Side-chain recognition between a nanobody and a Phyllobacterium DUF6894 protein

The nanobody covers a surface of the DUF6894 domain-containing protein from Phyllobacterium where an acidic helix runs beside hydrophobic strand and loop residues. All structures and binding outcomes described here come from computation, not measurement.

Target: MPLFRFVFDEGEGLDAITPIAFPDHEAAIDAAHKAAKESLIDAVIEGYDPTTWVVRIYNEPGELLKTIFVSDLLRTKTE

Starting nanobody: QVQLQESGGGLVQPGGSLRLSCAASGSPISGYIVGWYRQAPGKQREPVAISLSPRAAFYAEPVKGRFTISRDNAQNKVYLQMNSLKPEDTAVYYCWLRRKGTDDESWGQGTQVTVSS

Backbone model:
Amino acid sequence: MPLFRFVFDEGEGLDAITPIAFPDHEAAIDAAHKAAKESLIDAVIEGYDPTTWVVRIYNEPGELLKTIFVSDLLRTKTE
Amino acid sequence: QVQLQESGGGLVQPGGSLRLSCAASGSPISGYIVGWYRQAPGKQREPVAISLSPRAAFYAEPVKGRFTISRDNAQNKVYLQMNSLKPEDTAVYYCWLRRKGTDDESWGQGTQVTVSS
């Protein structure tokens, strides 16, 4: 089962998570997208501004598969 | 310095449930990424569940839908609810945390979970 690495950038430094197994890269991207949405909700509740936050997803060799901009999650309902 | 103490491990039958607890001391956990790892005999330690914030978590595929990580910031505790346990879940489970934006991490000593009929 392939491994994927998630890196969160909240402007204070990078938070890399130990590689996690997913069936494929689409499942890893879906998990990251969900985590980004939940992080947005928690940030608003706690009084943070998450609009500059970014989540990057890499495969095991280190190739960038996807960049999720948290600000884009605020616009998906209107497009 | 954050110190971590796990509890709640034990022997359970397949299909059973356990709830692991991790008590943290020395700093509030609200500023940390927290999680649970496990290590089966002869295998490398692997992530099971990682909590970024109260709602945001990642789960390894083998436990997805069966395990739930949660945290209680007021009591400074992290939990792992483990349902529908299988023999393959037999391992030492470790509580882990890392201060956001840093490499400053801490590990518990581990608690044994054994799933056997």
């Amino acid at each position: 089962m392939p491994l994927f690495r998630f890196v969160f950038d909240e402007g204070e430094g990078l938070d890399a998570i130990t590689p996690i197994a997913f069936p494929d890269h689409e499942a890893a991207i879906d998990a990251a997208h969900k985590a980004a949405k939940e992080s947005l909700i928690d940030a608003v509740i706690e009084g943070y501004d998450p609009t500059t936050w970014v989540v990057r997803i890499y495969n095991e060799p280190g190739e960038l598969l996807k960049t999720i901009f948290v600000s884009d999650l605020l616009r998906t309902k209107t497009e | 310095q954050v110190q971590l103490q796990e509890s709640g491990g034990g022997l359970v039958q397949p299909g059973g449930s356990l709830r692991l607890s991790c008590a943290a001391s020395g700093s509030p956990i609200s500023g940390y990424i927290v999680g649970w790892y496990r290590q089966a005999p002869g295998k490398q330690r692997e992530p099971v569940a990682i909590s970024l914030s109260p709602r945001a978590a990642f789960y390894a595929e083998p436990v997805k839908g069966r395990f739930t990580i949660s945290r209680d910031n007021a009591q400074n505790k992290v939990y792992l609810q483990m349902n529908s346990l299988k023999p393959e879940d037999t391992a030492v489970y470790y509580c882990w945390l890392r201060r956001k934006g840093t490499d400053d991490e801490s590990w518990g000593q581990g608690t044994q979970v054994t799933v056997s009929s």

Residues are numbered sequentially along each chain, without an antibody numbering scheme. The binder's CDR2 loop meets the target's helix from Ala35 to Asp42 and a nonpolar patch including Phe6, Phe8, Ile17 and Ile20. CDR3 reaches the target's Asp15 and Ala16, while the framework lies against its Thr18, Ile20, Met1 and Pro23. Every swap is made in the binder, starting from the best design so far.

1. Pro54→Arg/Thr102→Lys replaces a CDR2 proline resting against the target's Asp42 and a CDR3 threonine grazing its Asp15. Engineered into the starting design, the pair is predicted to preserve binding. Arg54 gains a backbone hydrogen bond to Asp42, while the binder's Phe58 loses contact with the target's Ile17. Neither new positive charge forms a salt bridge, which may explain why the starting design stays ahead.

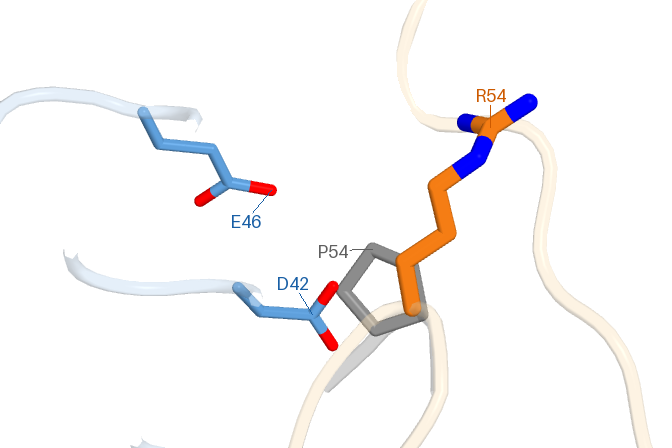
Pro54→Arg near the target's Asp42 and Glu46, with the old side chain gray, the new one orange and target residues blue. These views use one predicted model apiece and draw its polar contacts as dashes; the text goes by what most predictions agree on, which may be fewer bonds.

2. Pro54→Leu/Arg98→Pro alters the same Asp42 contact and an arginine that hydrogen-bonds to the backbone of the target's Ala16. The mutant is expected to bind far less avidly than the best design so far. It yields no reliable model of the complex. Proline cannot donate the arginine's hydrogen bond and may distort CDR3, though Leu54 could also contribute.

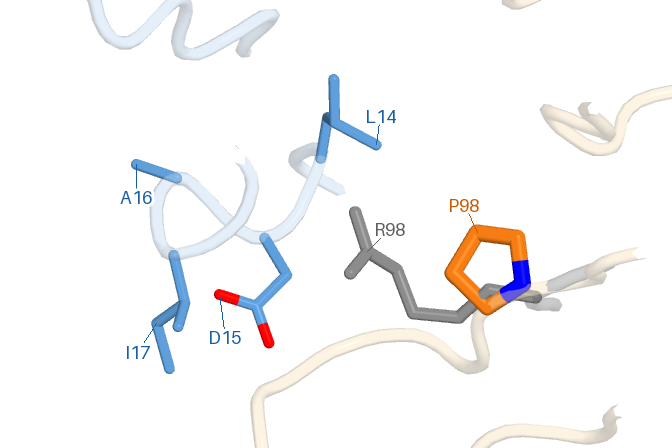
Arg98→Pro beside the target's Leu14, Asp15, Ala16 and Ile17.

3. Ala56→Leu/Phe58→Tyr changes an alanine lying against the target's Ala35, Glu38 and Ser39, and a ring nestled among its Phe6, Phe8, Ile17, Ile20 and helix alanines. The mutation severely compromises predicted affinity. Its placement on the target is uncertain. Leucine may crowd the helix, or tyrosine may push a hydroxyl into nonpolar surroundings.

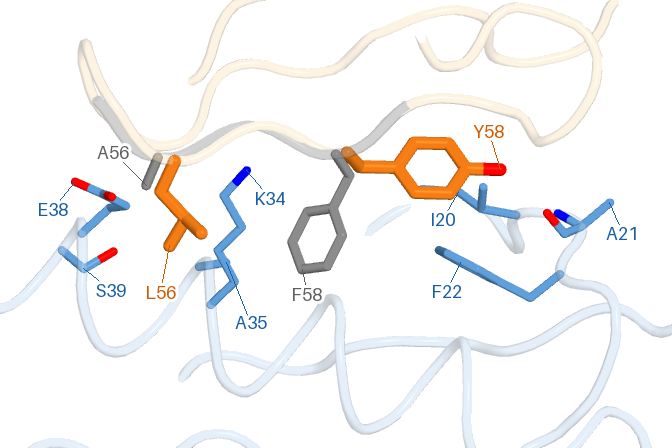
Ala56→Leu/Phe58→Tyr overlaid on the earlier pose, with the target's Ile20, Phe22, Ala35, Glu38 and Ser39.

4. Arg55→Met/Gly101→Ser replaces an arginine that touches the target's Glu38 and Ile41 and forms a salt bridge with its Asp42, plus a glycine whose backbone hydrogen-bonds to its Asp15. With the best design so far as the baseline, the pair sharply lowers predicted affinity. No dependable binding geometry emerges. Methionine cannot pair with a carboxylate, and serine may restrict the CDR3 backbone; either could be responsible.

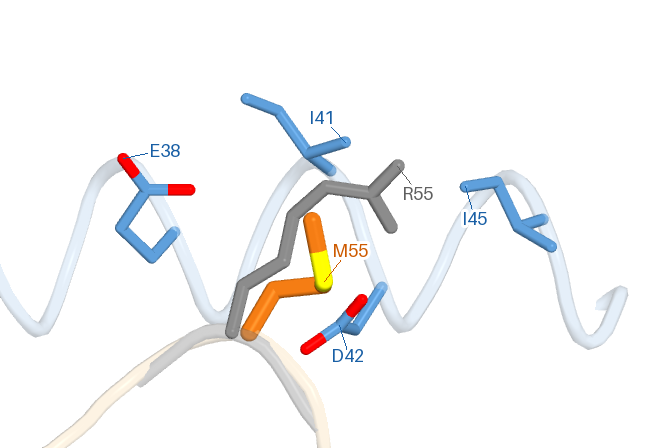
Arg55→Met overlaid on the earlier pose, near the target's Glu38, Ile41, Asp42 and Ile45.

5. Phe58→His/Tyr59→Ile changes the ring in the nonpolar patch and a neighbor that only brushes the target's Ile20 and Phe22. Built into the best design so far, these swaps are predicted to loosen binding greatly. The modelled contacts are too uncertain to read. Polar histidine plausibly suits the patch poorly, although its effect cannot be separated from that of Ile59.

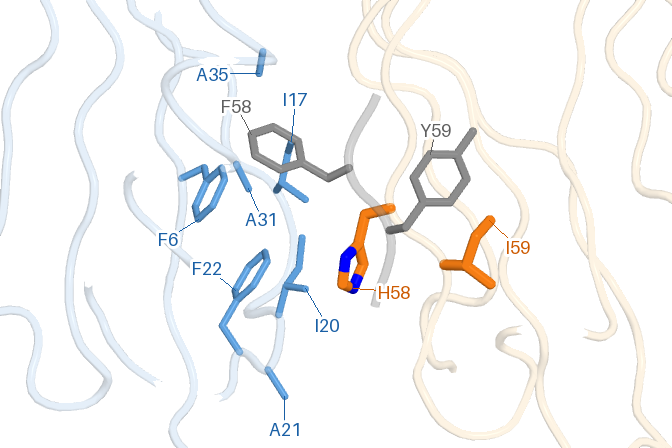
Phe58→His/Tyr59→Ile among the target's Phe6, Ile17, Ile20, Phe22 and Ala35.

6. Thr102→Tyr enlarges a CDR3 residue that hardly reaches the target's Asp15. The mutant is expected to bind about as well as the best design so far. Tyrosine remains just as peripheral, suggesting that the added ring finds no surface to cover, and it is not kept.

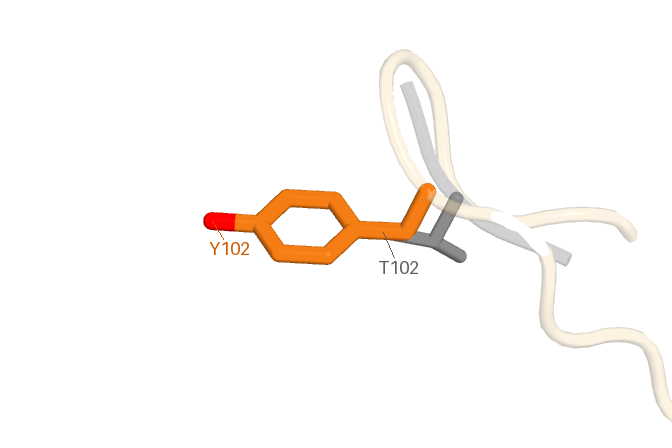
Thr102→Tyr, with no target residue close enough to be drawn.

7. Pro54→Tyr/Lys100→Arg changes the proline against the target's Asp42 and a lysine at the fringe of its Glu10 and Asp15. The mutation compromises predicted affinity. Tyr54 makes a backbone hydrogen bond to Asp42, and Arg100 stays marginal. These contacts do not explain the loss.

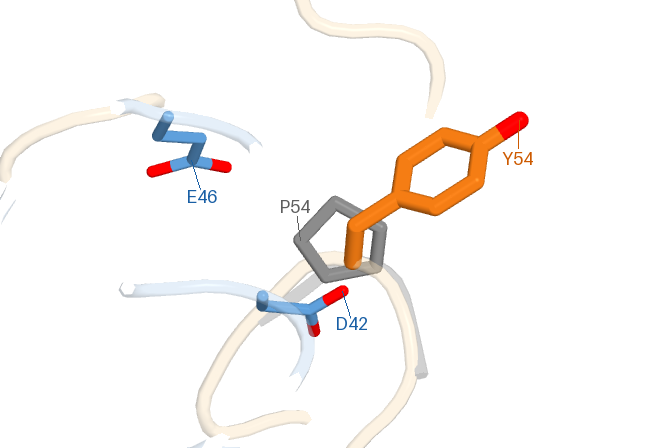
Pro54→Tyr near the target's Asp42 and Glu46.

8. Arg98→His shortens the side chain that hydrogen-bonds to the backbone of the target's Ala16. Relative to the best design so far, the swap raises predicted affinity, and it is carried forward. His98 lies against the target's Asp15 and hydrogen-bonds to it. The binder's Trp96 gains contact with the target's Ile17 as Phe58 loses it. The compact ring probably fits this strand better than a long, flexible arginine.

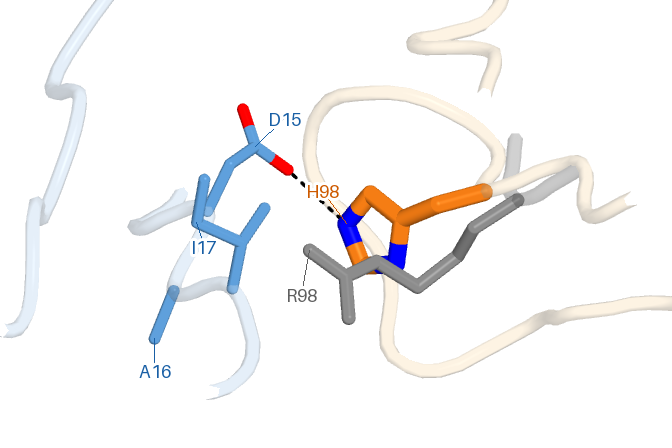
Arg98→His beside the target's Asp15, Ala16 and Ile17.

9. Ala57→Thr adds a branched, hydroxyl-bearing side chain where alanine skims the target's Ala35 and Glu38. Engineered into the best design so far, it is predicted to leave binding essentially unchanged. Threonine comes no more fully into contact, so its extra atoms apparently find no partner. Alanine stays.

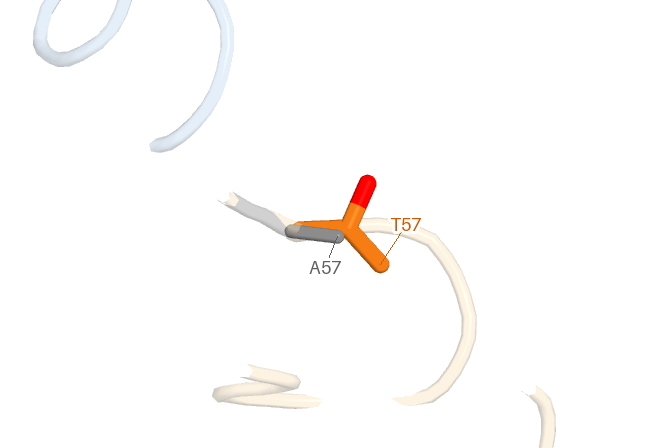
Ala57→Thr, with no target residue within drawing range.

10. Ala56→Ser/Phe58→Ile revisits the alanine against the target's helix and the ring among its Phe6, Phe8, Ala31, Ala32 and Ala35. The mutant is expected to bind more avidly and becomes the best design so far. Ser56 hydrogen-bonds to the backbone of Ala35 while still touching Glu38 and Ser39, and Ile58 meets Phe6, Phe22 and Ala35. The binder's Ile33 gains the target's Ile17, and Arg55 loses Glu38. Serine seems to add a bond with little bulk while isoleucine keeps the patch nonpolar, but the credit belongs to the pair.

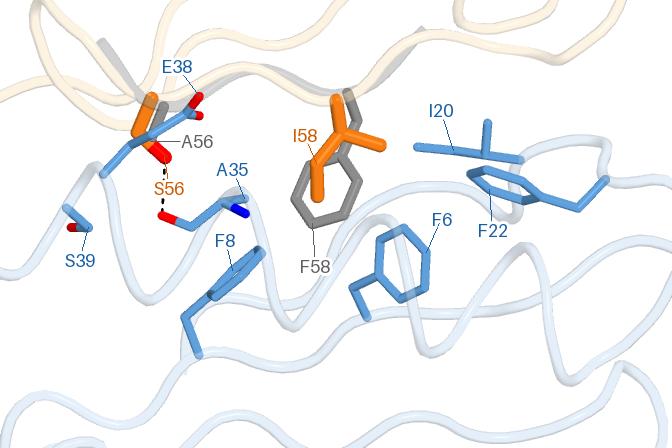
Ala56→Ser/Phe58→Ile with the target's Phe6, Phe8, Phe22, Ala35, Glu38 and Ser39.

11. Ile50→Leu/Ser56→Asp reshapes a side chain resting on the target's Ile17 and puts a charge on the residue bonded to its Ala35. The mutation badly compromises predicted affinity. The complex cannot be modelled with confidence. Aspartate may be repelled by the target's Glu38, and leucine's different branching may fit Ile17 less well.

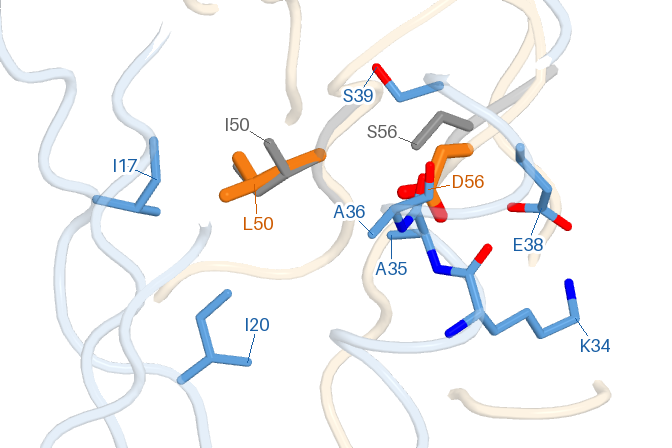
Ile50→Leu/Ser56→Asp overlaid on the earlier pose, with the target's Ile17, Ile20, Ala35, Glu38 and Ser39.

12. Ile50→Glu/Ser56→Arg places charges at those same contacts with the target's Ile17 and helix. Against the best design so far, the pair lowers predicted affinity steeply. Again, no trustworthy arrangement is found. Glutamate is a poor partner for isoleucine, and arginine may be too large for position 56. Leucine, aspartate and arginine there all accompany large losses, consistent with limited room, though none is tested alone.

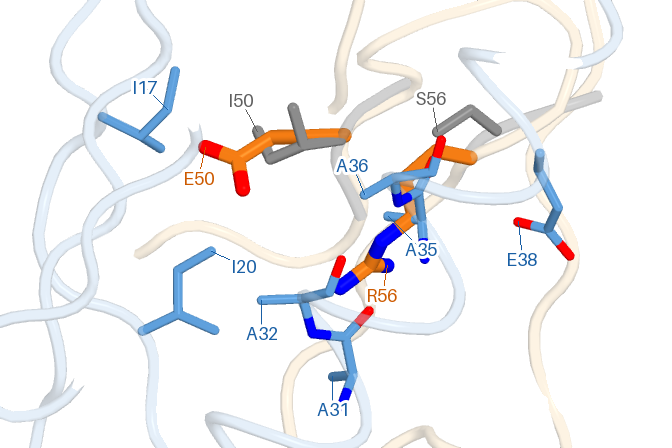
Ile50→Glu/Ser56→Arg overlaid on the earlier pose, with the target's Ile17, Ile20, Ala35 and Glu38.

13. Pro54→Ile/Ala57→Thr changes the proline against the target's Asp42 and the alanine at the margin of its Ala35 and Glu38. Added to the best design so far, the swaps are predicted to tighten binding, and both are kept. Ile54 makes a backbone hydrogen bond to Asp42 and Thr57 makes one to Glu38, while Ile58 loses the target's Phe22. Replacing proline frees a backbone amide, yet Arg54 and Tyr54 bond to Asp42 in mutants that gain nothing. Thr57 alone is neutral in an earlier design, so the benefit may depend on the combination and its surroundings.

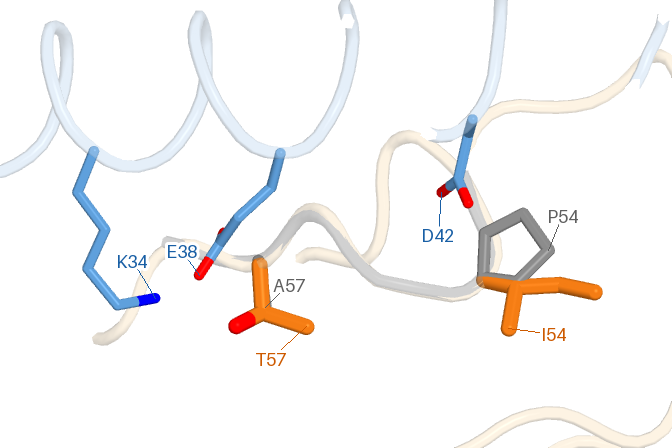
Pro54→Ile/Ala57→Thr along the target's Lys34, Glu38 and Asp42.

14. Ile50→Lys/Ile54→Lys replaces the isoleucine on the target's Ile17 and the one whose backbone bonds to its Asp42. The mutant is expected to bind much less avidly than the best design so far. Its docking is unresolved. Since position 54 accepts arginine in mutant 1, the likelier cause is a charge at position 50 pressed against a hydrophobic surface.

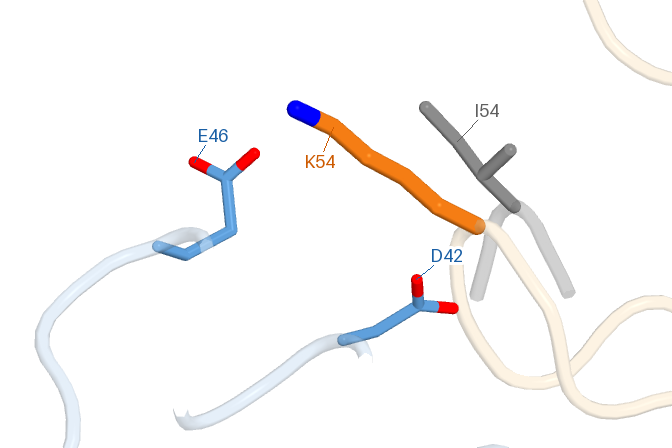
Ile54→Lys overlaid on the earlier pose, near the target's Asp42 and Glu46.

15. Arg55→Trp replaces the residue that engages the target's Asp42 through a salt bridge, a backbone hydrogen bond and close packing. This single swap heavily compromises predicted affinity. Trp55 merely brushes the target's Glu38, and neighboring Ile54 also loses its bond to Asp42. The arginine appears to anchor this part of CDR2 in a way that a bulky, neutral ring cannot.

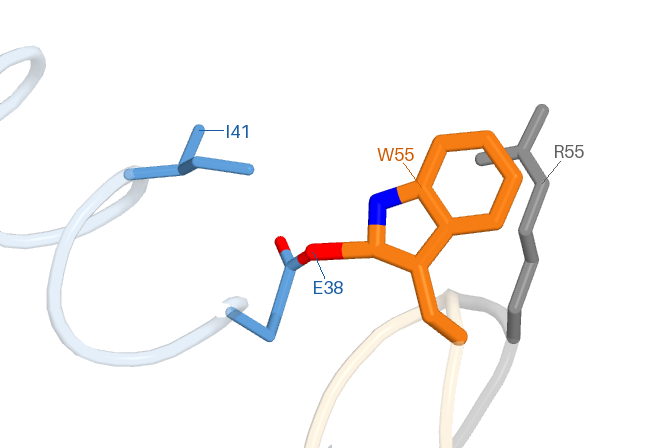
Arg55→Trp near the target's Glu38 and Ile41, with the old binder overlaid on the new pose.

16. Tyr59→Phe removes the hydroxyl from a ring at the edge of the target's Ile20 and Phe22. With the best design so far as the baseline, predicted affinity holds about level. Phenylalanine makes the same faint contacts, suggesting that the hydroxyl contributes little. Tyrosine is retained.

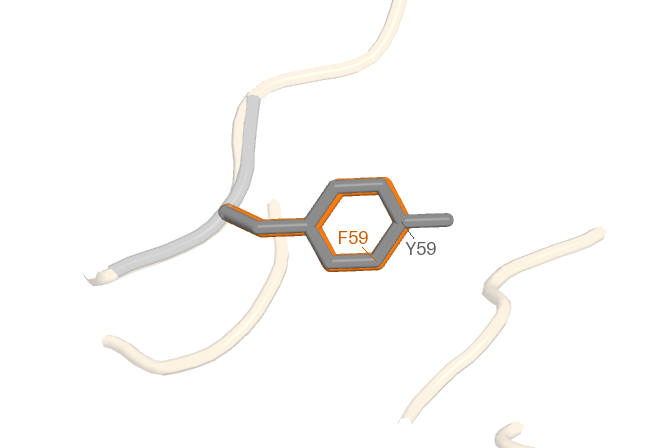
Tyr59→Phe, with no target residue near enough to be shown.

17. Ile58→Leu moves the branch point of a side chain touching the target's Phe6 and Ala35. Engineered into the best design so far, the swap is predicted to preserve binding and is not adopted. Leu58 additionally reaches the target's Phe8, Ile20 and Ala31. The patch seems to accept several hydrophobic shapes, and wider contact need not mean a better fit.

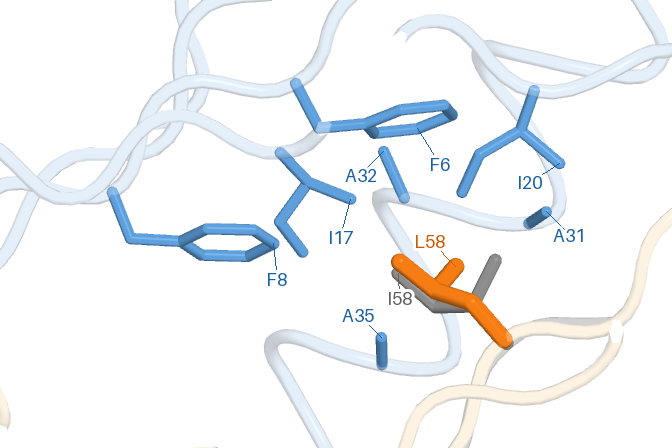
Ile58→Leu among the target's Phe6, Phe8, Ile17, Ile20, Ala31, Ala32 and Ala35.

18. Ile54→Tyr/Arg55→Lys changes adjacent residues that both hydrogen-bond through their backbones to the target's Asp42, with arginine also supplying the salt bridge. The mutant is expected to bind far less avidly than the best design so far. Tyr54 gives up its bond and lies against the target's Tyr48 and Trp53. Lys55 keeps its backbone bond and contact with Asp42 but forms no salt bridge. Arginine's forked guanidinium group may matter beyond its charge, although Tyr54 also appears in mutant 7 and may share responsibility.

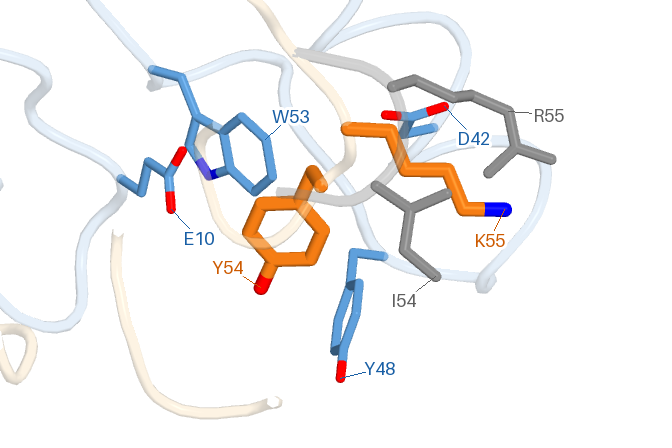
Ile54→Tyr/Arg55→Lys with the target's Glu10, Asp42, Tyr48 and Trp53, the old binder overlaid on the new pose.

The best design overall is mutant 13, which carries Pro54→Ile/Ala56→Ser/Ala57→Thr/Phe58→Ile/Arg98→His. It is predicted to bind far better than the starting nanobody, and its interface is modelled with confidence.

Final nanobody: QVQLQESGGGLVQPGGSLRLSCAASGSPISGYIVGWYRQAPGKQREPVAISLSIRSTIYAEPVKGRFTISRDNAQNKVYLQMNSLKPEDTAVYYCWLHRKGTDDESWGQGTQVTVSS

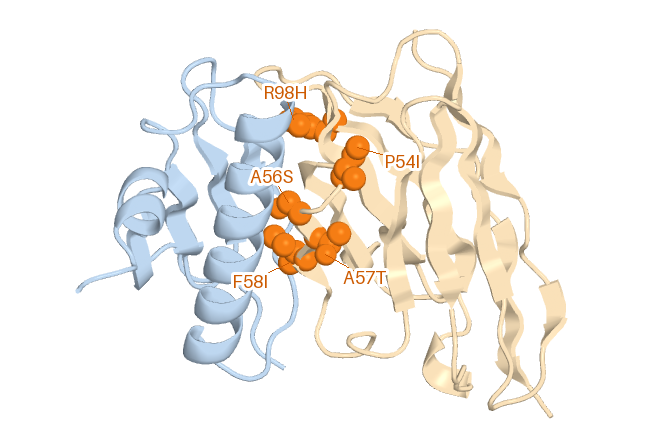
The whole final complex, with the target pale blue, the binder pale orange and side chains that differ from the start as orange spheres.

Against this target, the predictions favor a CDR2 loop that hydrogen-bonds along the acidic helix while covering the nonpolar patch beside it. The binder's Arg55 is the clearest anchor, pairing with the target's Asp42 alongside bonds from Ser53 and the Ile54 backbone. Position 56 suits a small residue such as serine, which bonds to the target's Ala35 and Ser39, while the Thr57 backbone engages its Glu38. The patch favors isoleucine at 50 and a hydrophobic side chain such as isoleucine or leucine at 58. In CDR3, histidine is preferred to arginine at 98, joining the Gly101 backbone in holding the target's Asp15. The swaps tried at 102, and removal of the hydroxyl at 59, make little difference.

The models argue against replacing Arg55. More tentatively, because the evidence comes from paired swaps, they disfavor charge at 50, tyrosine at 54, anything larger than serine at 56, polar rings at 58 and proline at 98.